# A minibinder against Bacillota thiamine diphosphokinase

The starting design is a 63-residue helical minibinder that rests its second and third helices against thiamine diphosphokinase from Bacillota.

Target sequence: MKCVIMANGEYGRIDLYHHLFSNADVVLCADGGANYAFAMGVVPSMIIGDLDSIRPEVREYFTAKQVEMRKYPRRKDYTDTQLALSIANRFDADEIVLLGTLGKRLDHTLANIFSGLEMARQGIRIMHYSPECVVYLVTKNIVFEGCQGDLVSVLALSEEAQGVYEKGFEYQVEDIVMNLENPYGISNVLTAKSGEVSVKKGVLAVFHYPQEISSPFTE

Starting binder: MTLEERAKRTKEALARAQALVGKYRDKIHSDADIRAVSRKAKERGISLVFAYTLLEQAKEENQ

Modelled complex:
Amino acid sequence: MKCVIMANGEYGRIDLYHHLFSNADVVLCADGGANYAFAMGVVPSMIIGDLDSIRPEVREYFTAKQVEMRKYPRRKDYTDTQLALSIANRFDADEIVLLGTLGKRLDHTLANIFSGLEMARQGIRIMHYSPECVVYLVTKNIVFEGCQGDLVSVLALSEEAQGVYEKGFEYQVEDIVMNLENPYGISNVLTAKSGEVSVKKGVLAVFHYPQEISSPFTE
Amino acid sequence: MTLEERAKRTKEALARAQALVGKYRDKIHSDADIRAVSRKAKERGISLVFAYTLLEQAKEENQ
């Protein structure tokens, strides 16, 4: 069961997201994330949060489409991203794709990435996507598509990560230990159309920076 | 699809969710119980969204 979560962060070019909704069983929008679903022509399964960042025309459109809107009380100890993750878990998702969670506010970005750690440890596949950067939470392995020359960085998100392998990269990484507090030497480069990163024990964050994005700056 | 056909499908989907949740209503005590019924809904092609409110209500009522 695949769940796509659309948070109310930064998306950039909205035409670069359509492939992520293929075979999605559920689409959840957190508050103003519904504005981006509207712009993409995506009808969410549910819209959640305090619902105060949704533009009136978007709210009217999704109300007419009978989209479930669930208003939750404002909480000091819970973010909209955490709420969306908890609902995806109740749907028994085994794959979660988060959009609009990677942005310029590094504290928010880190909090969004950390919010998925418990579920990742339970074996749920968690990916944060933007056109410029894709972040995978890895407890066993990930195989992902890319291009030769793509930059990939691997960080431990547990105190220690043991039995780390990186295959399909310029620097061969075989059975190493990575430490949360000593993150030097983490960067690598794809040498093929796909890469594999695996870990025997612990949790990794794998950062993939596609070299060939449809850049809004290229002209 | 016509508005009438869509309304009929929606009504049928809601009724199937009500029947499923009603069958397990007294057994919903935790998020794990909700996940188990959600798995059954998926397997049977029953809407998770239509079942969601009923599952949360059942959990709250049994606390």
């Amino acid at each position: 069961m695949k769940c796509v979560i659309m948070a109310n962060g930064e998306y950039g070019r909205i035409d670069l997201y359509h492939h992520l909704f293929s075979n999605a069983d559920v689409v959840l929008c957190a508050d103003g994330g519904a504005n981006y679903a509207f712009a993409m022509g995506v009808v969410p399964s549910m819209i959640i949060g305090d619902l105060d960042s949704i533009r009136p025309e978007v709210r009217e459109y999704f109300t007419a489409k009978q989209v479930e809107m669930r208003k939750y009380p404002r909480r000091k100890d819970y973010t909209d991203t955490q709420l969306a993750l908890s609902i995806a878990n109740r749907f028994d998702a085994d794959e979660i794709v988060l959009l609009g969670t990677l942005g310029k506010r590094l504290d928010h970005t880190l909090a969004n990435i950390f919010s998925g750690l418990e579920m990742a440890r339970q074996g749920i596949r968690i990916m944060h996507y933007s056109p410029e950067c894709v972040v995978y939470l890895v407890t066993k392995n990930i195989v992902f598509e890319g291009c030769q020359g793509d930059l990939v960085s691997v960080l431990a998100l547990s105190e220690e990560a043991q039995g780390v392998y990186e295959k399909g990269f310029e620097y061969q990484v075989e059975d190493i230990v990575m430490n949360l507090e000593n993150p030097y030497g983490i960067s690598n480069v794809l040498t093929a159309k796909s890469g594999e990163v695996s870990v025997k024990k612990g949790v990794l964050a794998v950062f993939h920076y596609p070299q060939e994005i449809s850049s809004p700056f290229t002209e | 699809m016509t508005l009438e056909e869509r309304a009929k499908r929606t009504k049928e989907a809601l009724a199937r969710a009500q029947a499923l949740v009603g069958k397990y209503r007294d057994k919903i005590h935790s998020d794990a119980d909700i996940r188990a019924v959600s798995r059954k809904a998926k397997e049977r092609g029953i809407s998770l969204v239509f079942a969601y409110t009923l599952l949360e209500q059942a959990k709250e009522e049994n606390q």

The structures and the effects on binding described here are a prediction model's informed guesses, and none has been measured.

The site centers on the target's helical residues Arg90 and Phe91. From binder helix 2, Asp31 forms a salt bridge with Arg90, Ile34 and Arg35 lean on it, and Ser38 hydrogen-bonds to its backbone. Farther along, binder Arg39 and Lys42 pair with the target's loop residues Asp92 and Asp25, respectively. From helix 3, binder Leu48 and Tyr52 cover target Phe91, while binder Thr53 and Glu56 reach target Arg70 and Arg90.

Each trial mutates the best binder so far, called the reference, and is judged against it.

## Around the target's Arg90

Trial 1. When D31E+Y52L is modeled, the complex is greatly destabilized. In the reference, binder Asp31 pairs with target Arg90, and binder Tyr52 lies against target Met46, Arg70, Ile87, Arg90 and Phe91. Glutamate keeps the charge but lengthens the reach, while leucine gives up a broad aromatic face. The variant cannot be placed reliably, so either change could be responsible, and neither is kept.

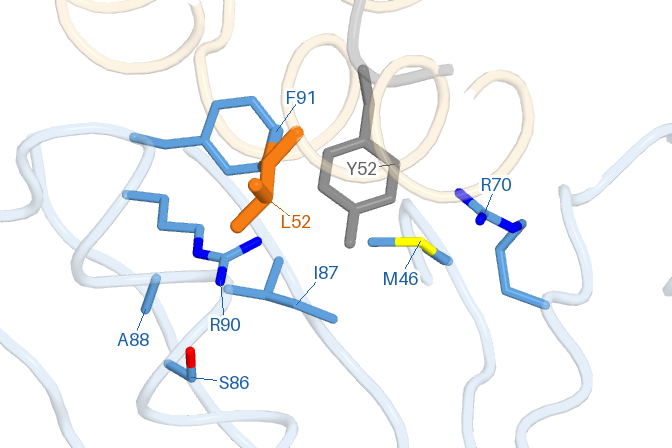
Y52L is shown near target Met46, Arg70, Ile87, Arg90 and Phe91, with the old side chain gray, the new one orange and target residues blue. These views use one predicted model apiece and draw its polar contacts as dashes; the text follows the consensus of the predictions, so the two can differ.

Trial 2. Our model estimates that R35N+R39Y sharply diminishes binding. On helix 2, binder Arg35 lies along target Asn89, Arg90 and Asp92, and binder Arg39 forms a salt bridge with that aspartate. The variant has no dependable docking. Removing both positive charges beside an acidic residue is a plausible cause, and the arginines stay.

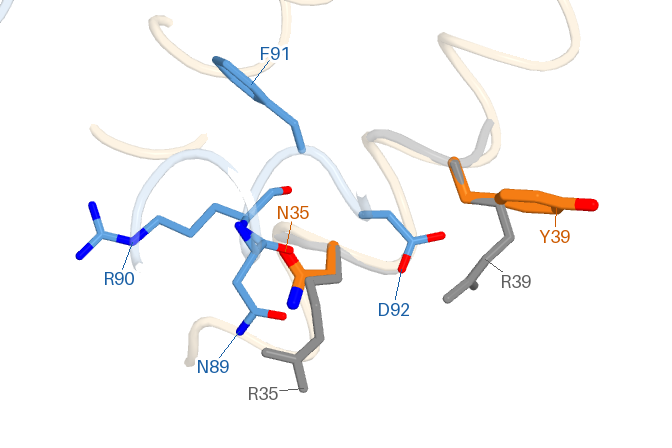
R35N+R39Y is overlaid on the reference pose beside target Asn89, Arg90, Phe91 and Asp92.

## Helix 3 and the loop before it

Trial 3. If L48V is applied to the binder, binding is expected to go up. Both leucine and valine rest against target Phe91, a natural partner for a nonpolar side chain. The shorter valine may fit more comfortably in this particular design, but the contacts do not explain the gain. The variant becomes the reference.

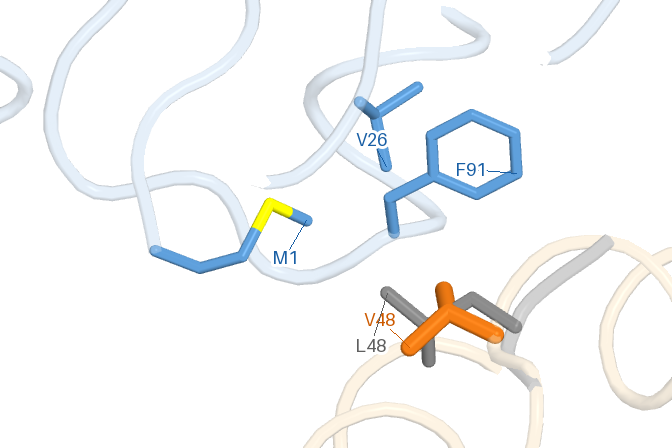
L48V is shown with target Met1, Val26 and Phe91.

Trial 4. In a word, the prediction for L55A is better. Neither side chain at this helix 3 position stays in contact with the target. Elsewhere, binder Arg6, Val48 and Glu56 gain packing against target Gln66, Met1 and Arg90, respectively, while binder Tyr52 loses a hydrogen bond to Arg90. Small, helix-friendly alanine may let the binder settle differently, and it is carried forward.

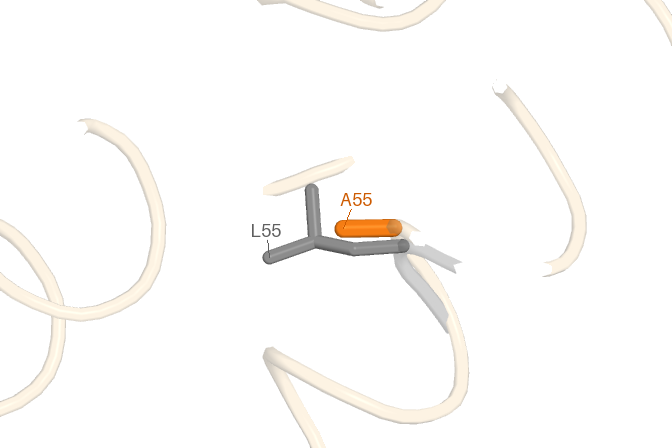
L55A is shown with no target residue near enough to draw.

Trial 5. Predicted binding under Y52L is severely impaired. Binder Tyr52 now lies across target Ile87, Arg90 and Phe91, and with leucine the model finds no convincing arrangement. This single mutation suggests that the reference depends on the tyrosine's broad surface, so Tyr52 stays.

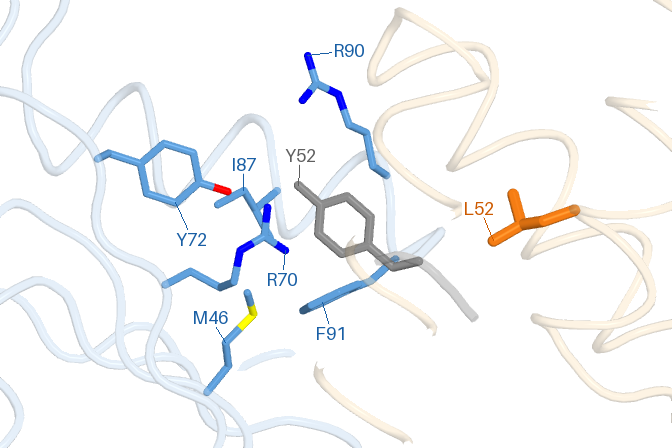
Y52L is overlaid on the reference pose among target Met46, Arg70, Tyr72, Ile87, Arg90 and Phe91.

Trial 6. The modeled interaction between the target and the S47N variant suffers badly. Binder Ser47 sits in the loop before helix 3 and has no lasting contact with the target, yet asparagine leaves the binder's placement uncertain. The contacts offer no explanation, though a change in loop shape is possible. The reference is unchanged.

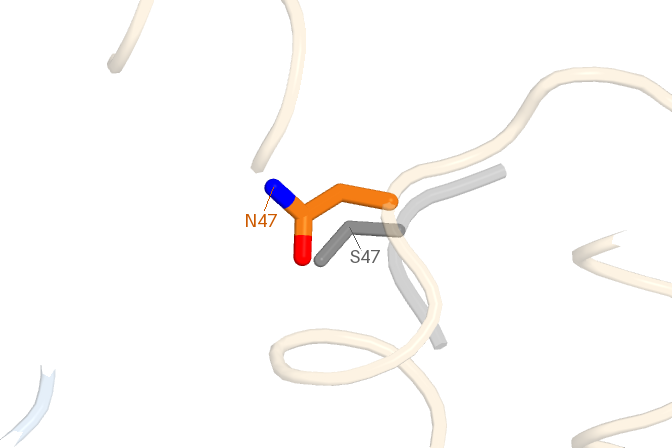
S47N is shown with no target residue within drawing distance.

## Helix 1 at the rim

Trial 7. When T10H is modeled, the complex is stabilized. Binder Thr10 only grazes target Gln66, whereas histidine packs against it, probably because the ring reaches farther. Binder Arg6 loses its own contact with that glutamine, and binder Val48 lets go of target Met1. His10 joins the reference.

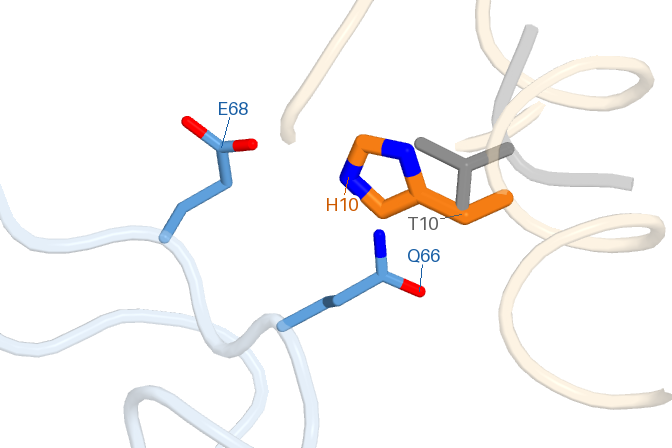
T10H is shown beside target Gln66 and Glu68.

## The surface facing Arg90 and Phe91 of the target

Trial 8. Our model estimates that V48L+Y52L greatly diminishes binding. Binder Val48 touches target Phe91, while binder Tyr52 covers target Met46, Ile87, Arg90 and Phe91 and hydrogen-bonds to target Tyr72. The double mutant has no trustworthy placement. Extra bulk at position 48 apparently cannot make up for the missing ring, and the pair is dropped.

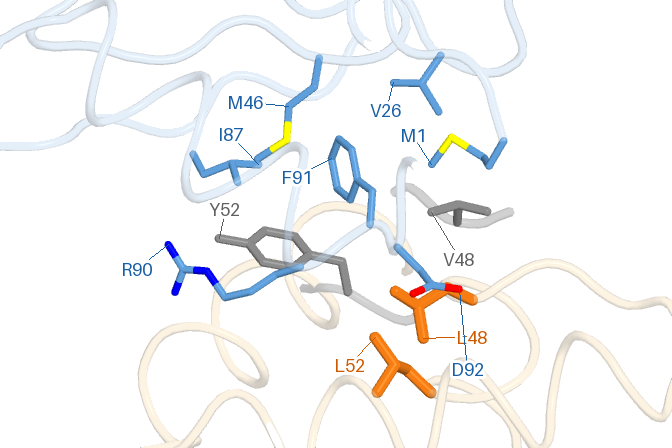
V48L+Y52L is overlaid on the reference pose near target Met1, Met46, Ile87, Arg90 and Phe91.

Trial 9. If Y52L alone is applied to this reference, binding is predicted to fall steeply. Leucine is smaller and has no hydroxyl to offer target Tyr72, and again no reliable complex emerges. The mutation therefore does harm here even without V48L, and it is not kept.

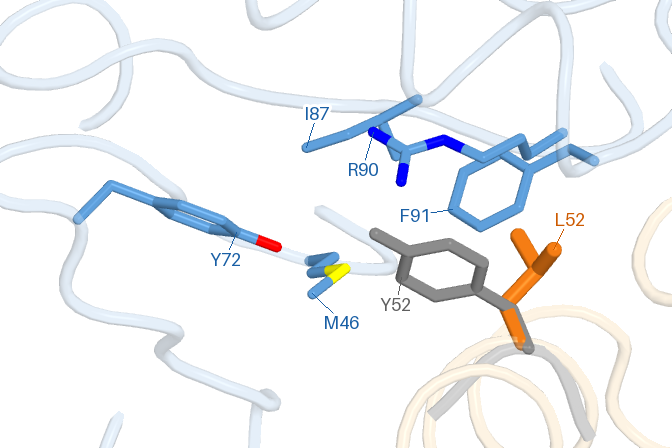
Y52L is overlaid on the reference pose beside target Met46, Tyr72, Ile87, Arg90 and Phe91.

Trial 10. Summed up in a word, S47N+Y52L is predicted to be better. Binder Asn47 makes no persistent target contact, and binder Leu52 covers just target Arg90 and Phe91. Binder Asp31 regains its salt bridge to target Arg90, and binder Thr53 its hydrogen bond to target Arg70. Binder Val49 shifts from target Met46 to Phe91, while binder Arg39 loses packing against target Asp92.

Only S47N separates this variant from trial 9, so the loop mutation is what makes leucine acceptable here, perhaps by reseating helix 3. Each mutation fares poorly alone, although S47N was tested before His10 was present. Both are carried forward.

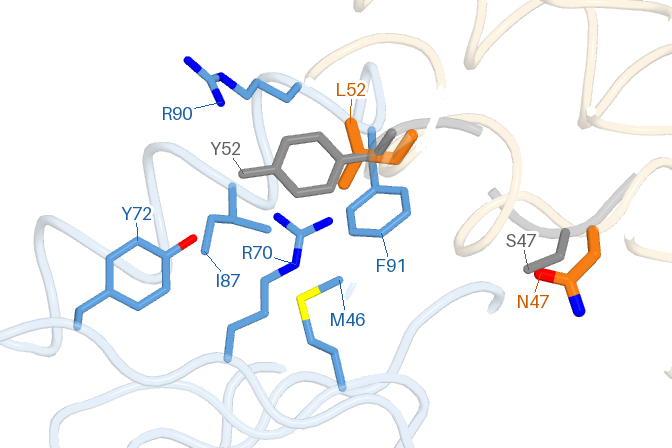
S47N+Y52L is shown with target Met46, Arg70, Tyr72, Ile87, Arg90 and Phe91.

Trial 11. Computed binding under K42M+L52W is heavily impaired. Binder Lys42 lies against target Met1 and forms a salt bridge with target Asp25, which neutral methionine cannot do. Tryptophan may also crowd the spot where binder Leu52 meets target Arg90 and Phe91. The variant's position is unresolved and the two effects cannot be separated, so the reference stands.

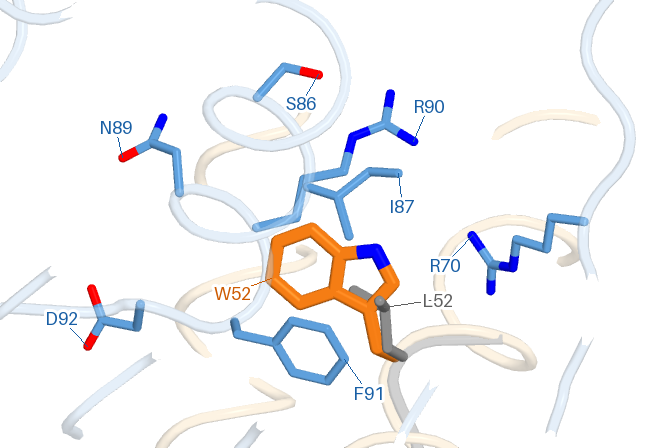
L52W is overlaid on the reference pose near target Arg70, Ile87, Arg90 and Phe91.

## The rim and the nonpolar center

Trial 12. The predicted interaction between the target and the H10T+D31E variant suffers. Binder His10 now only brushes target Gln66, and threonine hydrogen-bonds to it instead. Binder Glu31 keeps the salt bridge that aspartate makes with target Arg90. These contacts do not account for the decline, so a new hydrogen bond is no guarantee of a better design. Neither mutation is kept.

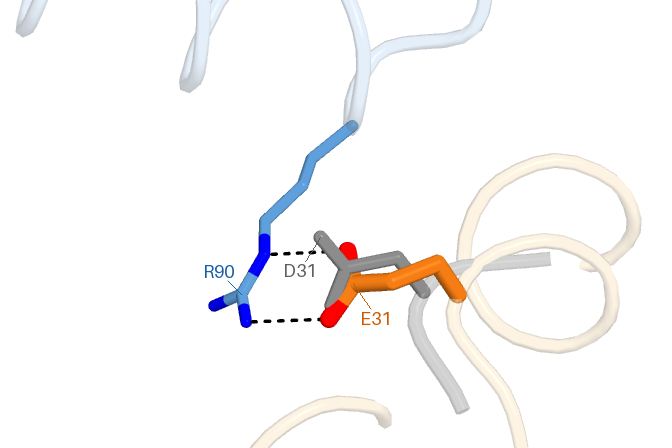
D31E is shown beside target Arg90.

Trial 13. If V48A is applied, binding is expected to drop sharply. Alanine still touches target Phe91, as valine does, but a lone methyl group probably buries too little of the ring. A contact can persist while its quality falls. Val48 stays.

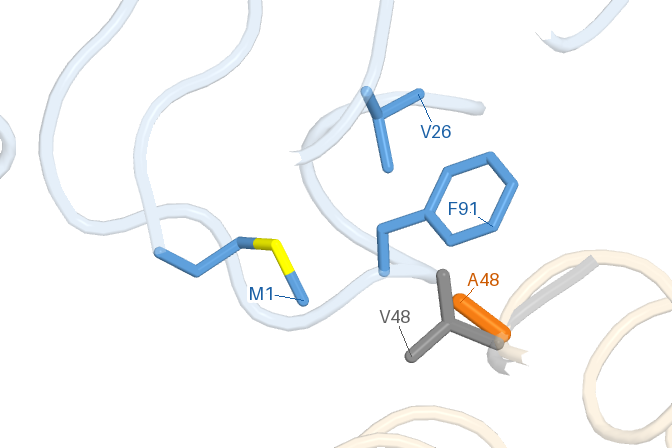
V48A is shown with target Met1, Val26 and Phe91.

Trial 14. Put briefly, the prediction for R35L+K59L is far worse. Binder Arg35 spans target Asn89, Arg90 and Asp92, while binder Lys59, on helix 3, holds a positive charge near the similarly charged Arg90. The variant cannot be docked with confidence. Losing the arginine may outweigh any relief from repulsion, and the pair is set aside.

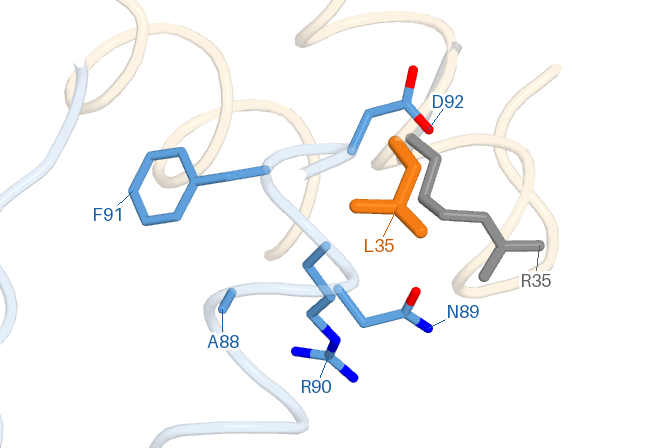
R35L is overlaid on the reference pose beside target Asn89, Arg90, Phe91 and Asp92.

Trial 15. When V48L+K59L is modeled, the complex is stabilized. Binder Leu48 keeps valine's contact with target Phe91 and extends to target Met1 and Asp25, although binder Val49 leaves Phe91. Binder Leu59 just skims target Arg90 and no longer brings a like charge near it. Since valine beats leucine in trial 3, either the surroundings now suit Leu48 or removing the charge outweighs its cost. Neither mutation is isolated here, and both are kept.

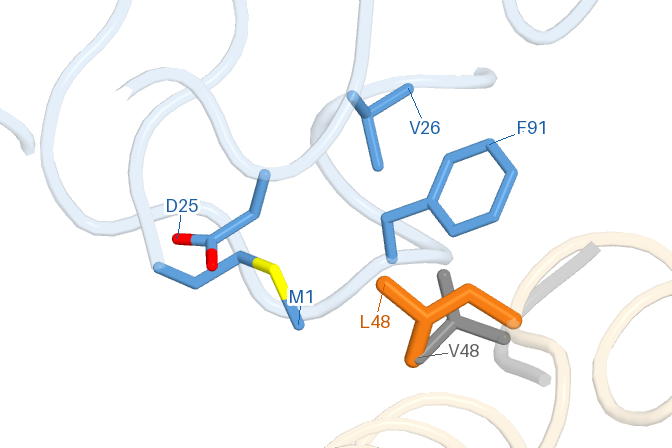
V48L is shown with target Met1, Asp25, Val26 and Phe91.

## The interface as a whole

The best design is the trial 15 variant, which differs from the start by T10H+S47N+Y52L+L55A+K59L. It ranks far above the start, and its interface is predicted with confidence.

Final binder: MTLEERAKRHKEALARAQALVGKYRDKIHSDADIRAVSRKAKERGINLVFALTLAEQALEENQ

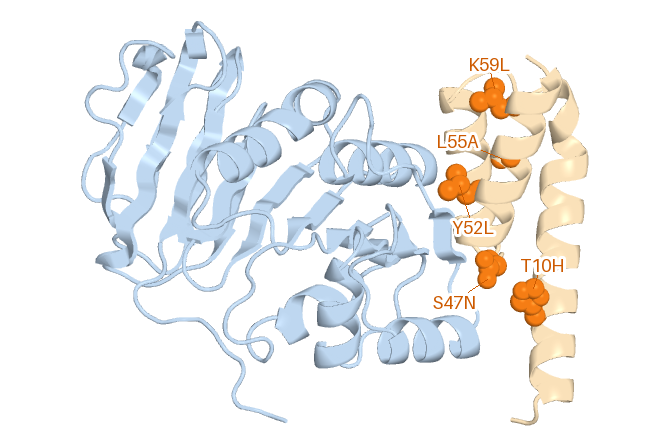
The final complex is shown with the target pale blue, the binder pale orange and the side chains that differ from the start as orange spheres.

The predictions favor a binder that surrounds target Arg90 with acidic and nonpolar side chains. Binder Asp31 and Glu56 supply the salt bridges, Ile34 and Leu52 the packing, and small, polar Ser38 the backbone hydrogen bond. Binder Thr53 and Glu56 also hold target Arg70. Toward target Asp92 and Asp25, the favored side chains are long and basic, as in binder Arg35, Arg39 and Lys42. Every variant replacing one of these fares much worse, though always with a second mutation present.

Over target Phe91, the predictions favor valine or leucine at binder position 48. Position 52 works as tyrosine alongside Ser47, or better as leucine alongside Asn47. Away from the center, they favor binder His10 and Ala55, and possibly an uncharged residue at 59. They argue against shrinking position 48 to alanine, introducing Asn47 or Leu52 without the other, and combining Trp52 with Met42.